The binder covers a largely hydrophobic surface on its target, a predicted thiol-disulfide isomerase/thioredoxin from Pseudomonadota, where a leucine-rich helix lies beside loops bearing aromatic side chains.

Target sequence: MKKLIILVAMLNVSSINISAEEELLFNLKNNKILPANEAFKLETSLMQDTLKIKWIIEDEYYLYLNSIKVMANKEPIKHKILDSKVLDHEDIFFGKTKILKDKLVISIKNSPFKSLEVSYQGCSEQGFCYPIQKVTII

Starting minibinder, 73 residues: SELSASELFFFAMMIFFREFLRRRRRSNDGDDDEDDERLEARMRKMMRKMMKDPGNEEEMREMLRLLLRLLGG

Predicted structure:
Amino acid sequence: MKKLIILVAMLNVSSINISAEEELLFNLKNNKILPANEAFKLETSLMQDTLKIKWIIEDEYYLYLNSIKVMANKEPIKHKILDSKVLDHEDIFFGKTKILKDKLVISIKNSPFKSLEVSYQGCSEQGFCYPIQKVTII
Amino acid sequence: SELSASELFFFAMMIFFREFLRRRRRSNDGDDDEDDERLEARMRKMMRKMMKDPGNEEEMREMLRLLLRLLGG
């Protein structure tokens, strides 16, 4: 179970240093690290046969540009970026890469999809990265 | 409100990975050991896989085994 695996990981940190679990919880609470759905908020709108998807990216958070994917009827589809703030970035996970700050707006051609899902991944600027988020639109 | 279990696990793994990298940097020995270099490359690769597919229990167990070995636990 995922809850058990997390407990085991925390206990392993404790077996090395008992204060490490307390330090994790303390850092997460004191740094006010948001849940992913609050750090990266999605809005959708239909505009003249175009579906627009907007991410509102909280200050001190960012998304990886290359993580943005749209799946229609469980197959990847192309999207057009309408608005973005792209920065160069380097970290221990992906090396040199590009990130999105503040907002991202994409468009896709609207059609009668049976299903539509977006995927994205981001981090806090404090270095806490989230698992990939998958959100069902349709 | 509340961080999810998967978010907490992911954050814990990142703390472990940073500690691993920090311990390697504090080694002043010019460590040319091929096993150490292969281990670091394996850890980076597994961390990237966890970032891309966090729901894989087998990879989580493998990462925990590697961390236990590296941290002496």

The binder's first helix lies against target L24, L28 and the loop from G127 to P131, while its second helix meets target F93 and F94. All structures and changes in binding described here are computed, not measured. Each mutant is made from, and compared with, the template, meaning the best design so far.

## Mutant 1

Q: What does F10L do in the first helix?

A: The modelled interface improves greatly, and this mutant becomes the template. Leucine keeps the ring's contacts with target Y130 and P131 but gives up C129. The binder shifts, and its M51 gains a backbone-to-backbone hydrogen bond with target I132. The smaller side chain may let it settle more snugly.

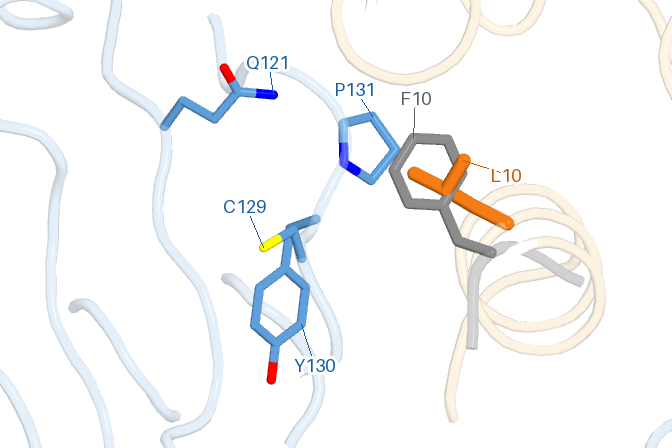
F10L beside target Q121, C129, Y130 and P131, with the old side chain gray, the new one orange and target residues blue. Throughout, dashed lines are the polar contacts of just the one model drawn; some don't hold up in repeat predictions, and the text doesn't count them.

## Mutant 2

Q: How does E2L fare near the binder's N-terminus?

A: It scores far below the template. Either side chain only grazes target P35, so leucine finds little to bury itself against. The binder moves, losing hydrogen bonds from its E7 to target A36 and its M51 to target Q121, which may explain the drop.

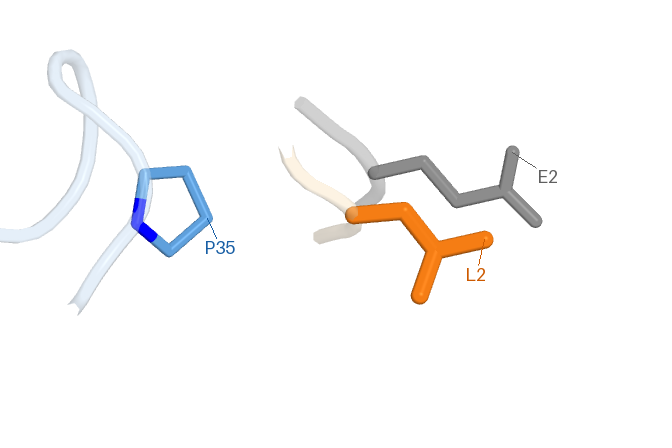
E2L near target P35.

## Mutant 3

Q: What follows from F11R+R48K+G55P?

A: Binding is predicted to weaken sharply, and the binder cannot be placed reliably. In the template, F11 rests against target I33, F128 and Y130, R48 meets target F93 and F94, and G55 has no lasting partner. A charge in F11's hydrophobic site is suspect, but this mutant cannot isolate it.

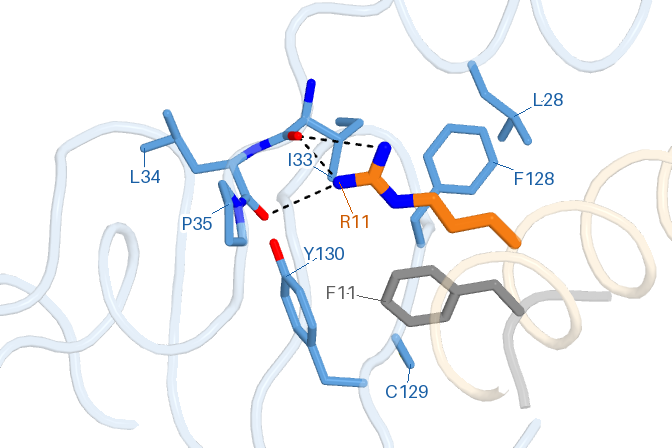
F11R with target L28, I33, F128 and Y130.

## Mutant 4

Q: What about E2L+F11R+K52R?

A: This is expected to be a much weaker binder, with no dependable placement. Binder K52 lies against target I132 in the template, and arginine preserves its charge, so the other replacements seem likelier causes.

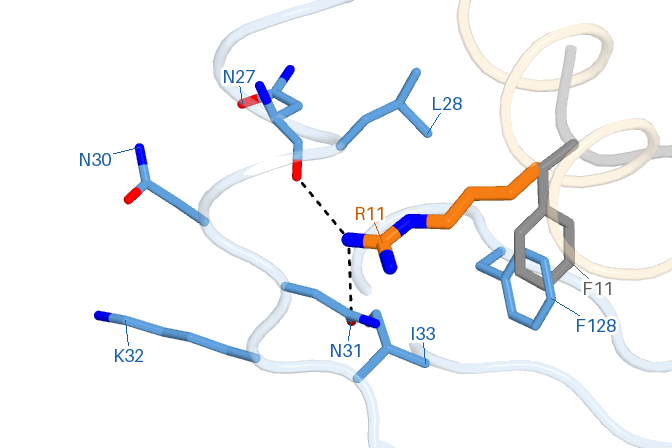
F11R with target L28, N31, I33 and F128.

## Mutant 5

Q: And F11R+K52R, with binder E2 left in place?

A: The mutant again scores far below the template. Its contacts are too uncertain to compare with those of binder F11 and K52, but the decline evidently does not require E2L.

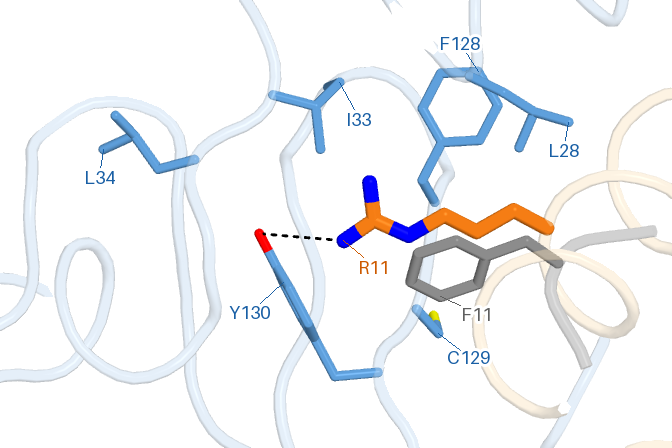
F11R among target L28, I33, F128, C129 and Y130.

## Mutant 6

Q: How does S1N+F16L+K52R compare?

A: It is predicted to strengthen binding and becomes the template. Binder N1 hydrogen-bonds to target E38, as serine did, and R52 keeps the contact with target I132. Binder position 16 trades target L11 for L24, on the hydrophobic helix. Binder R18 also reaches target I92, and binder R65 target E21. No single replacement can claim the gain.

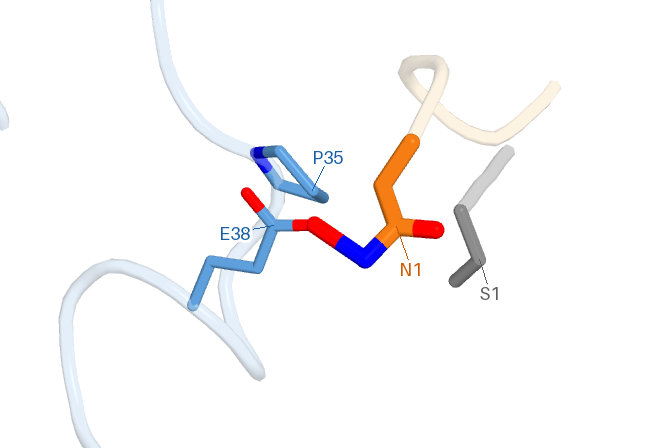
S1N beside target P35 and E38.

## Mutant 7

Q: What happens with M51Q in the second helix?

A: The modelled interface deteriorates. Methionine nestles among target F93, F94, Q121 and C129. Glutamine keeps the backbone bond to target I132 and hydrogen-bonds to Q121, but loses that packing. A polar bond apparently cannot repay the lost hydrophobic contact.

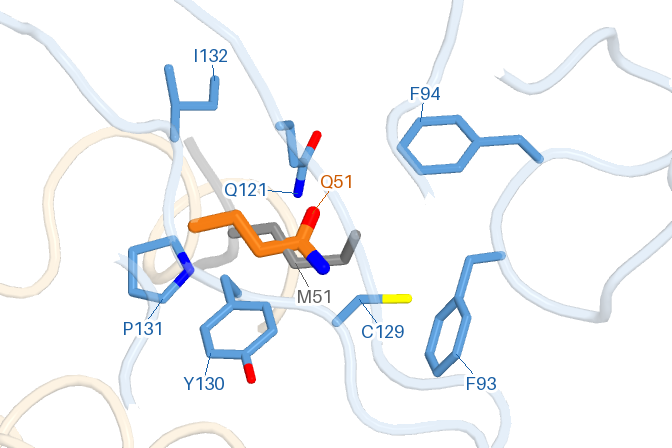
M51Q with target F93, F94, Q121, C129 and I132.

## Mutant 8

Q: Where does M51F+R61Q land?

A: It scores far below the template. Phenylalanine touches the same target residues as methionine, but the binder shifts, and position 61 in its third helix loses a salt bridge to target E21. The rigid ring, the missing charge or both could be responsible.

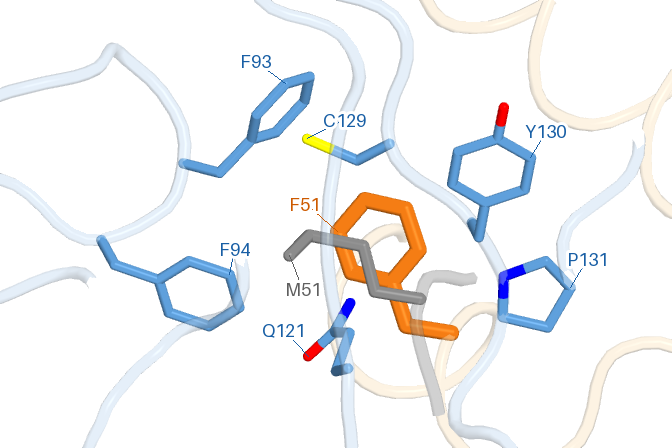
M51F with target F93, F94, Q121 and C129.

## Mutant 9

Q: What is the effect of L3I+L10K+L21I?

A: It is predicted to impair binding severely, and no reliable arrangement emerges. In the template, L3 skims the target stretch around I33, L10 contacts target Y130 and P131, and L21 meets target I92. Lysine against those rings is the most drastic chemical change, though the branched isoleucines may contribute.

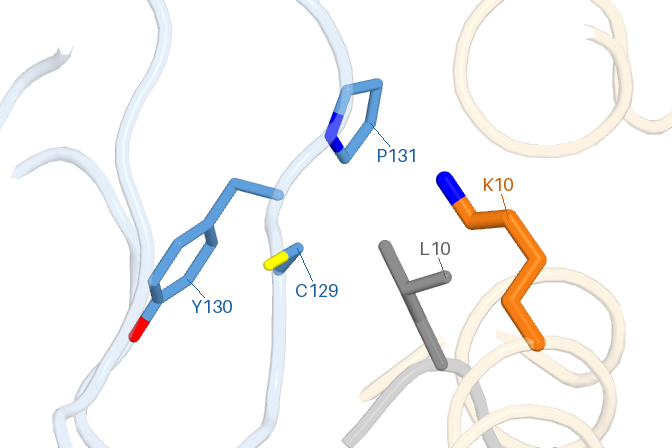
L10K beside target C129, Y130 and P131.

## Mutant 10

Q: What does F11R do alone?

A: The modelled interface deteriorates greatly. Phenylalanine fills a site formed by target L28, I33, F128, C129 and Y130. Arginine retains only I33 and F128, adding a hydrogen bond to target N31. The site seems to need a broad nonpolar face, and this replacement could account for the earlier declines that included it.

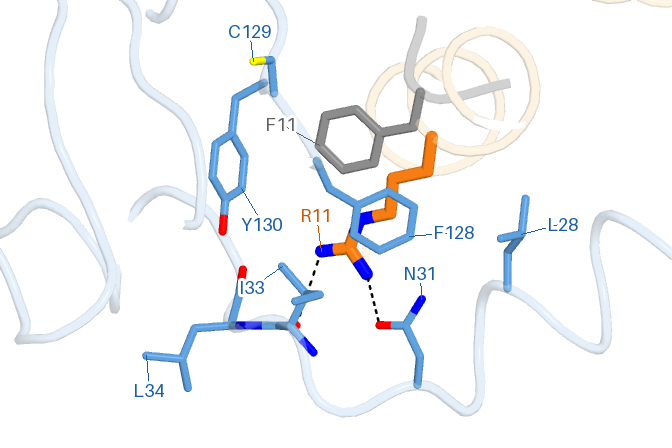
F11R with target L28, N31, I33, F128 and Y130.

## Mutant 11

Q: How does the binder respond to L16I+L64H?

A: Predicted binding weakens a great deal. Binder position 16 moves from target L24 to A20, while position 64 leaves target E21 and merely brushes V13. The whole binder shifts, and its F9 loses target L25, suggesting a poorer fit along the target helix.

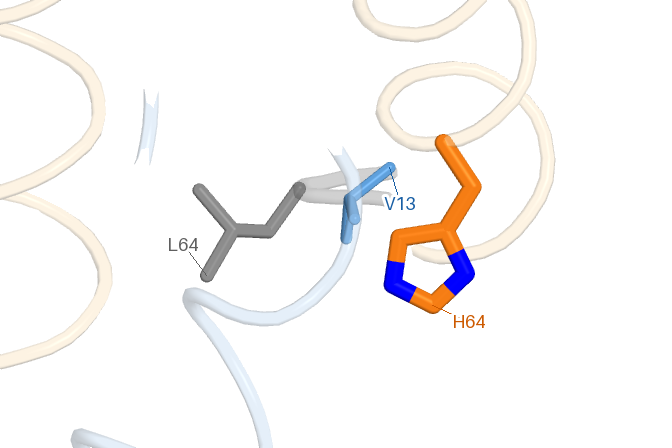
L64H near target V13, with the old binder laid onto the new pose.

## Mutant 12

Q: What comes of F9Y+R48K?

A: The modelled interface improves, and both replacements enter the template. Binder Y9 still rests on target L25. Binder K48 keeps arginine's hydrogen bond to the target F93 backbone and its contact with F94, and now lies against F93 too. Binder L8 gains target L25, although binder N1 loses a hydrogen bond to target E38. Closer packing may explain the gain, but neither replacement is tested alone.

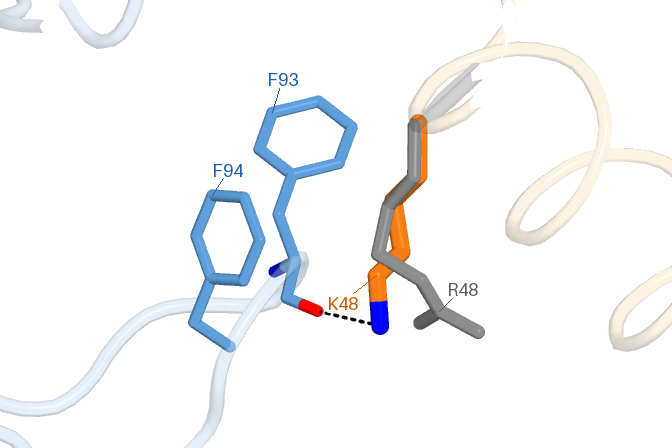
R48K beside target F93 and F94.

## Mutant 13

Q: What does I15K do in the first helix?

A: Predicted binding is essentially unchanged, so the template stays. Isoleucine touches target L24, L28 and F128, whereas lysine keeps only L24. The contacts do not explain why this loss costs so little.

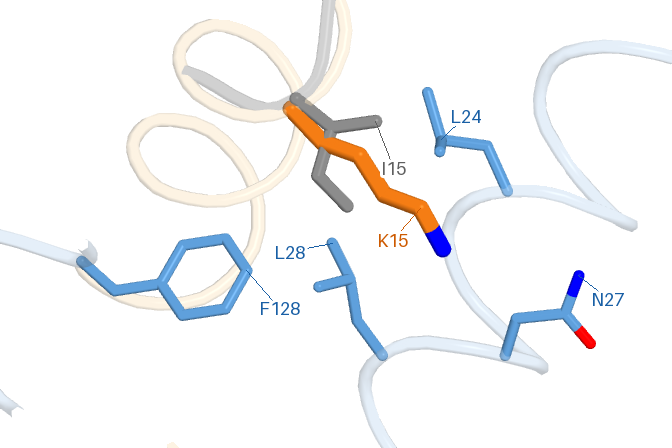
I15K with target L24, N27, L28 and F128.

## Mutant 14

Q: How does E2L+P54G+G72A fare?

A: It is expected to be a far weaker binder. Binder position 2 still only grazes target P35, and position 72 has no stable partner. Glycine at 54 loses proline's contact with target P131 and may loosen the binder's loop, although E2L alone was already costly.

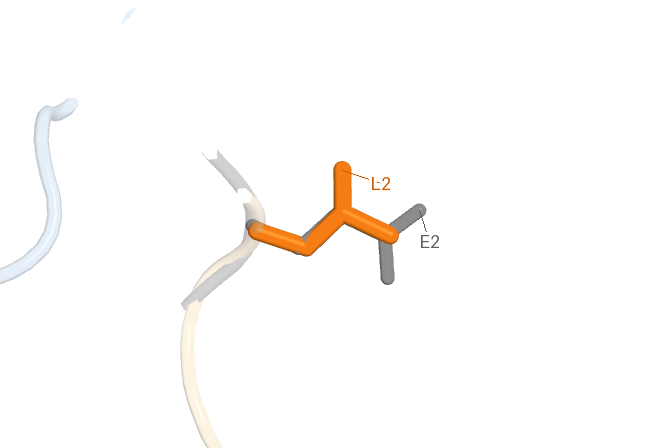
E2L, with no target residue close enough to draw.

## Mutant 15

Q: What about N28G+D31P, in the loop after the binder's first helix?

A: The mutant scores about level with the template and is not kept. Neither position engages the target consistently before or after, which probably explains the tolerance.

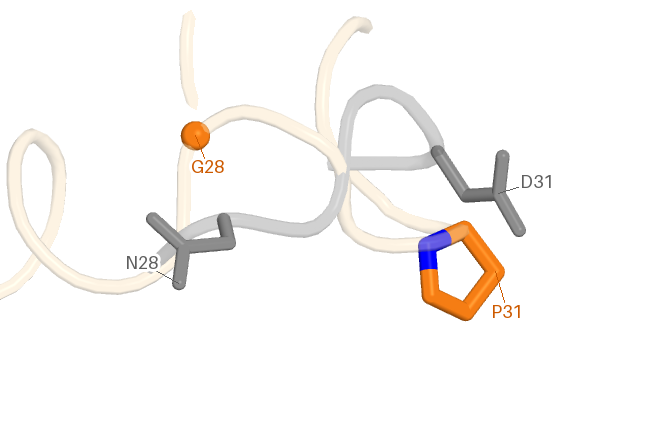
N28G+D31P, with the old binder laid onto the new pose and no target residue close enough to draw.

## Mutant 16

Q: What results from pairing E2L+F11R?

A: The pair is predicted to impair binding greatly, as each does alone. Binder L2 makes no lasting contact. Binder R11 hydrogen-bonds to target N31 and the backbone of I33 and L34, but lacks phenylalanine's contacts with target C129 and Y130. Again, polar bonds seem a poor substitute for the ring.

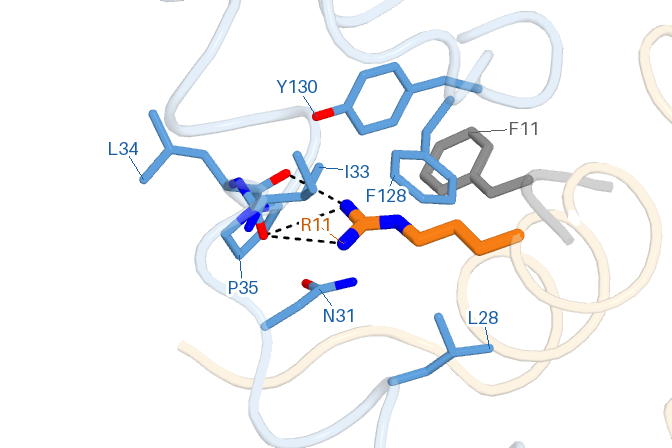
F11R with target N31, I33, L34, F128 and Y130.

## Mutant 17

Q: Where does N1Y+L68M stand?

A: The modelled interface is about as good as before, and the template stays. Binder Y1 still hydrogen-bonds to target E38 and spreads onto L34 and P35. Binder M68 adds target A20 to leucine's contact with E21. Extra contact at these edges appears to buy little.

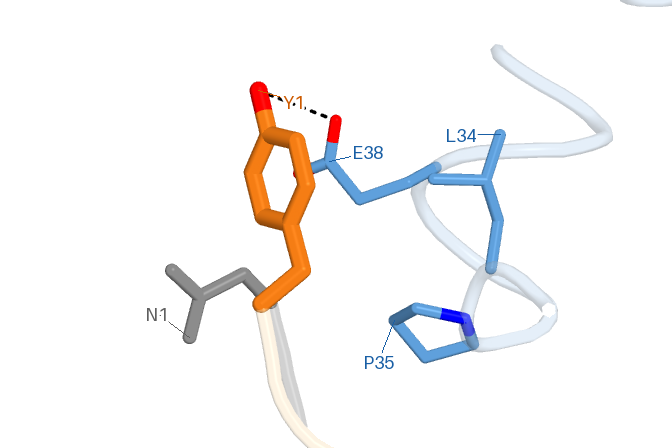
N1Y beside target L34, P35 and E38.

## Mutant 18

Q: What does L3E+L21M+R61A bring?

A: It scores far below the template. Glutamate only brushes target I33, where leucine made firm contact, and methionine loses target I92. Binder position 61 hardly reaches target E21 either way. Binder E7 also loses target Y130 and its hydrogen bond to A36. Looser hydrophobic anchoring at both ends of the first helix is a plausible cause.

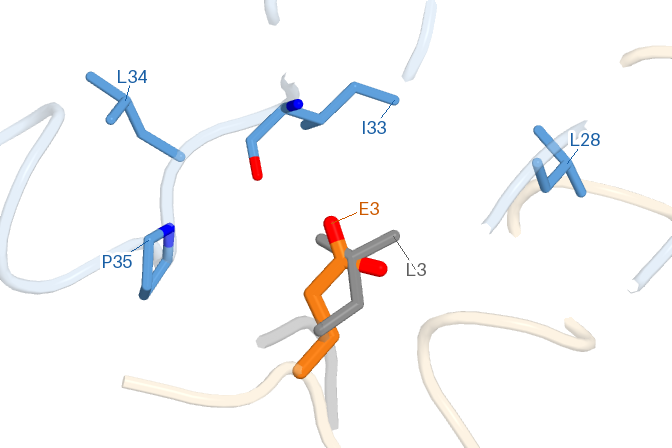
L3E with target L28, I33, L34 and P35.

## The resulting design

The best design is mutant 12, which carries S1N+F9Y+F10L+F16L+R48K+K52R. Its interface is confidently modelled, and it is expected to be a much stronger binder than the start.

Final sequence: NELSASELYLFAMMILFREFLRRRRRSNDGDDDEDDERLEARMRKMMKKMMRDPGNEEEMREMLRLLLRLLGG

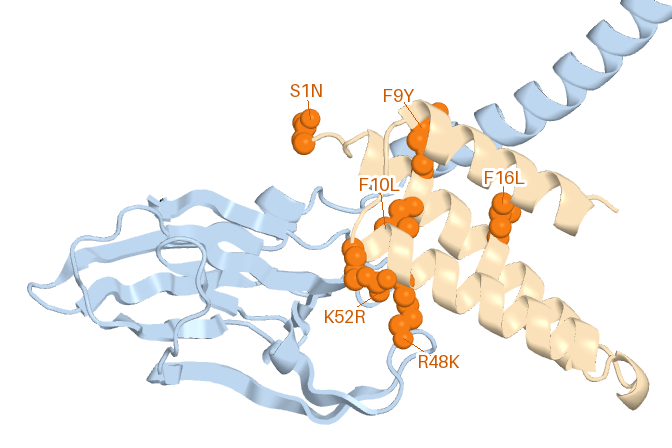
The final complex, with the target pale blue, the binder pale orange and side chains that differ from the start as orange spheres.

The predictions favor a hydrophobic center. Binder position 11 suits an aromatic ring among target L28, I33, F128, C129 and Y130. Binder position 51 suits a flexible, nonpolar methionine against target F93, F94 and C129, with its backbone bonded to I132. At binder position 10, leucine is preferred to phenylalanine beside target P131.

Around that center, the favored design places L16 on target L24, L3 on target I33, L21 on target I92 and P54 on target P131. Binder E7 and K48 hydrogen-bond to the target backbone at A36 and F93, respectively. Support for these comes only from contacts or combined replacements.

The predictions argue against arginine at binder position 11, glutamine at 51 and leucine in place of E2. At the center of this surface, they favor keeping nonpolar packing over trading it for new hydrogen bonds.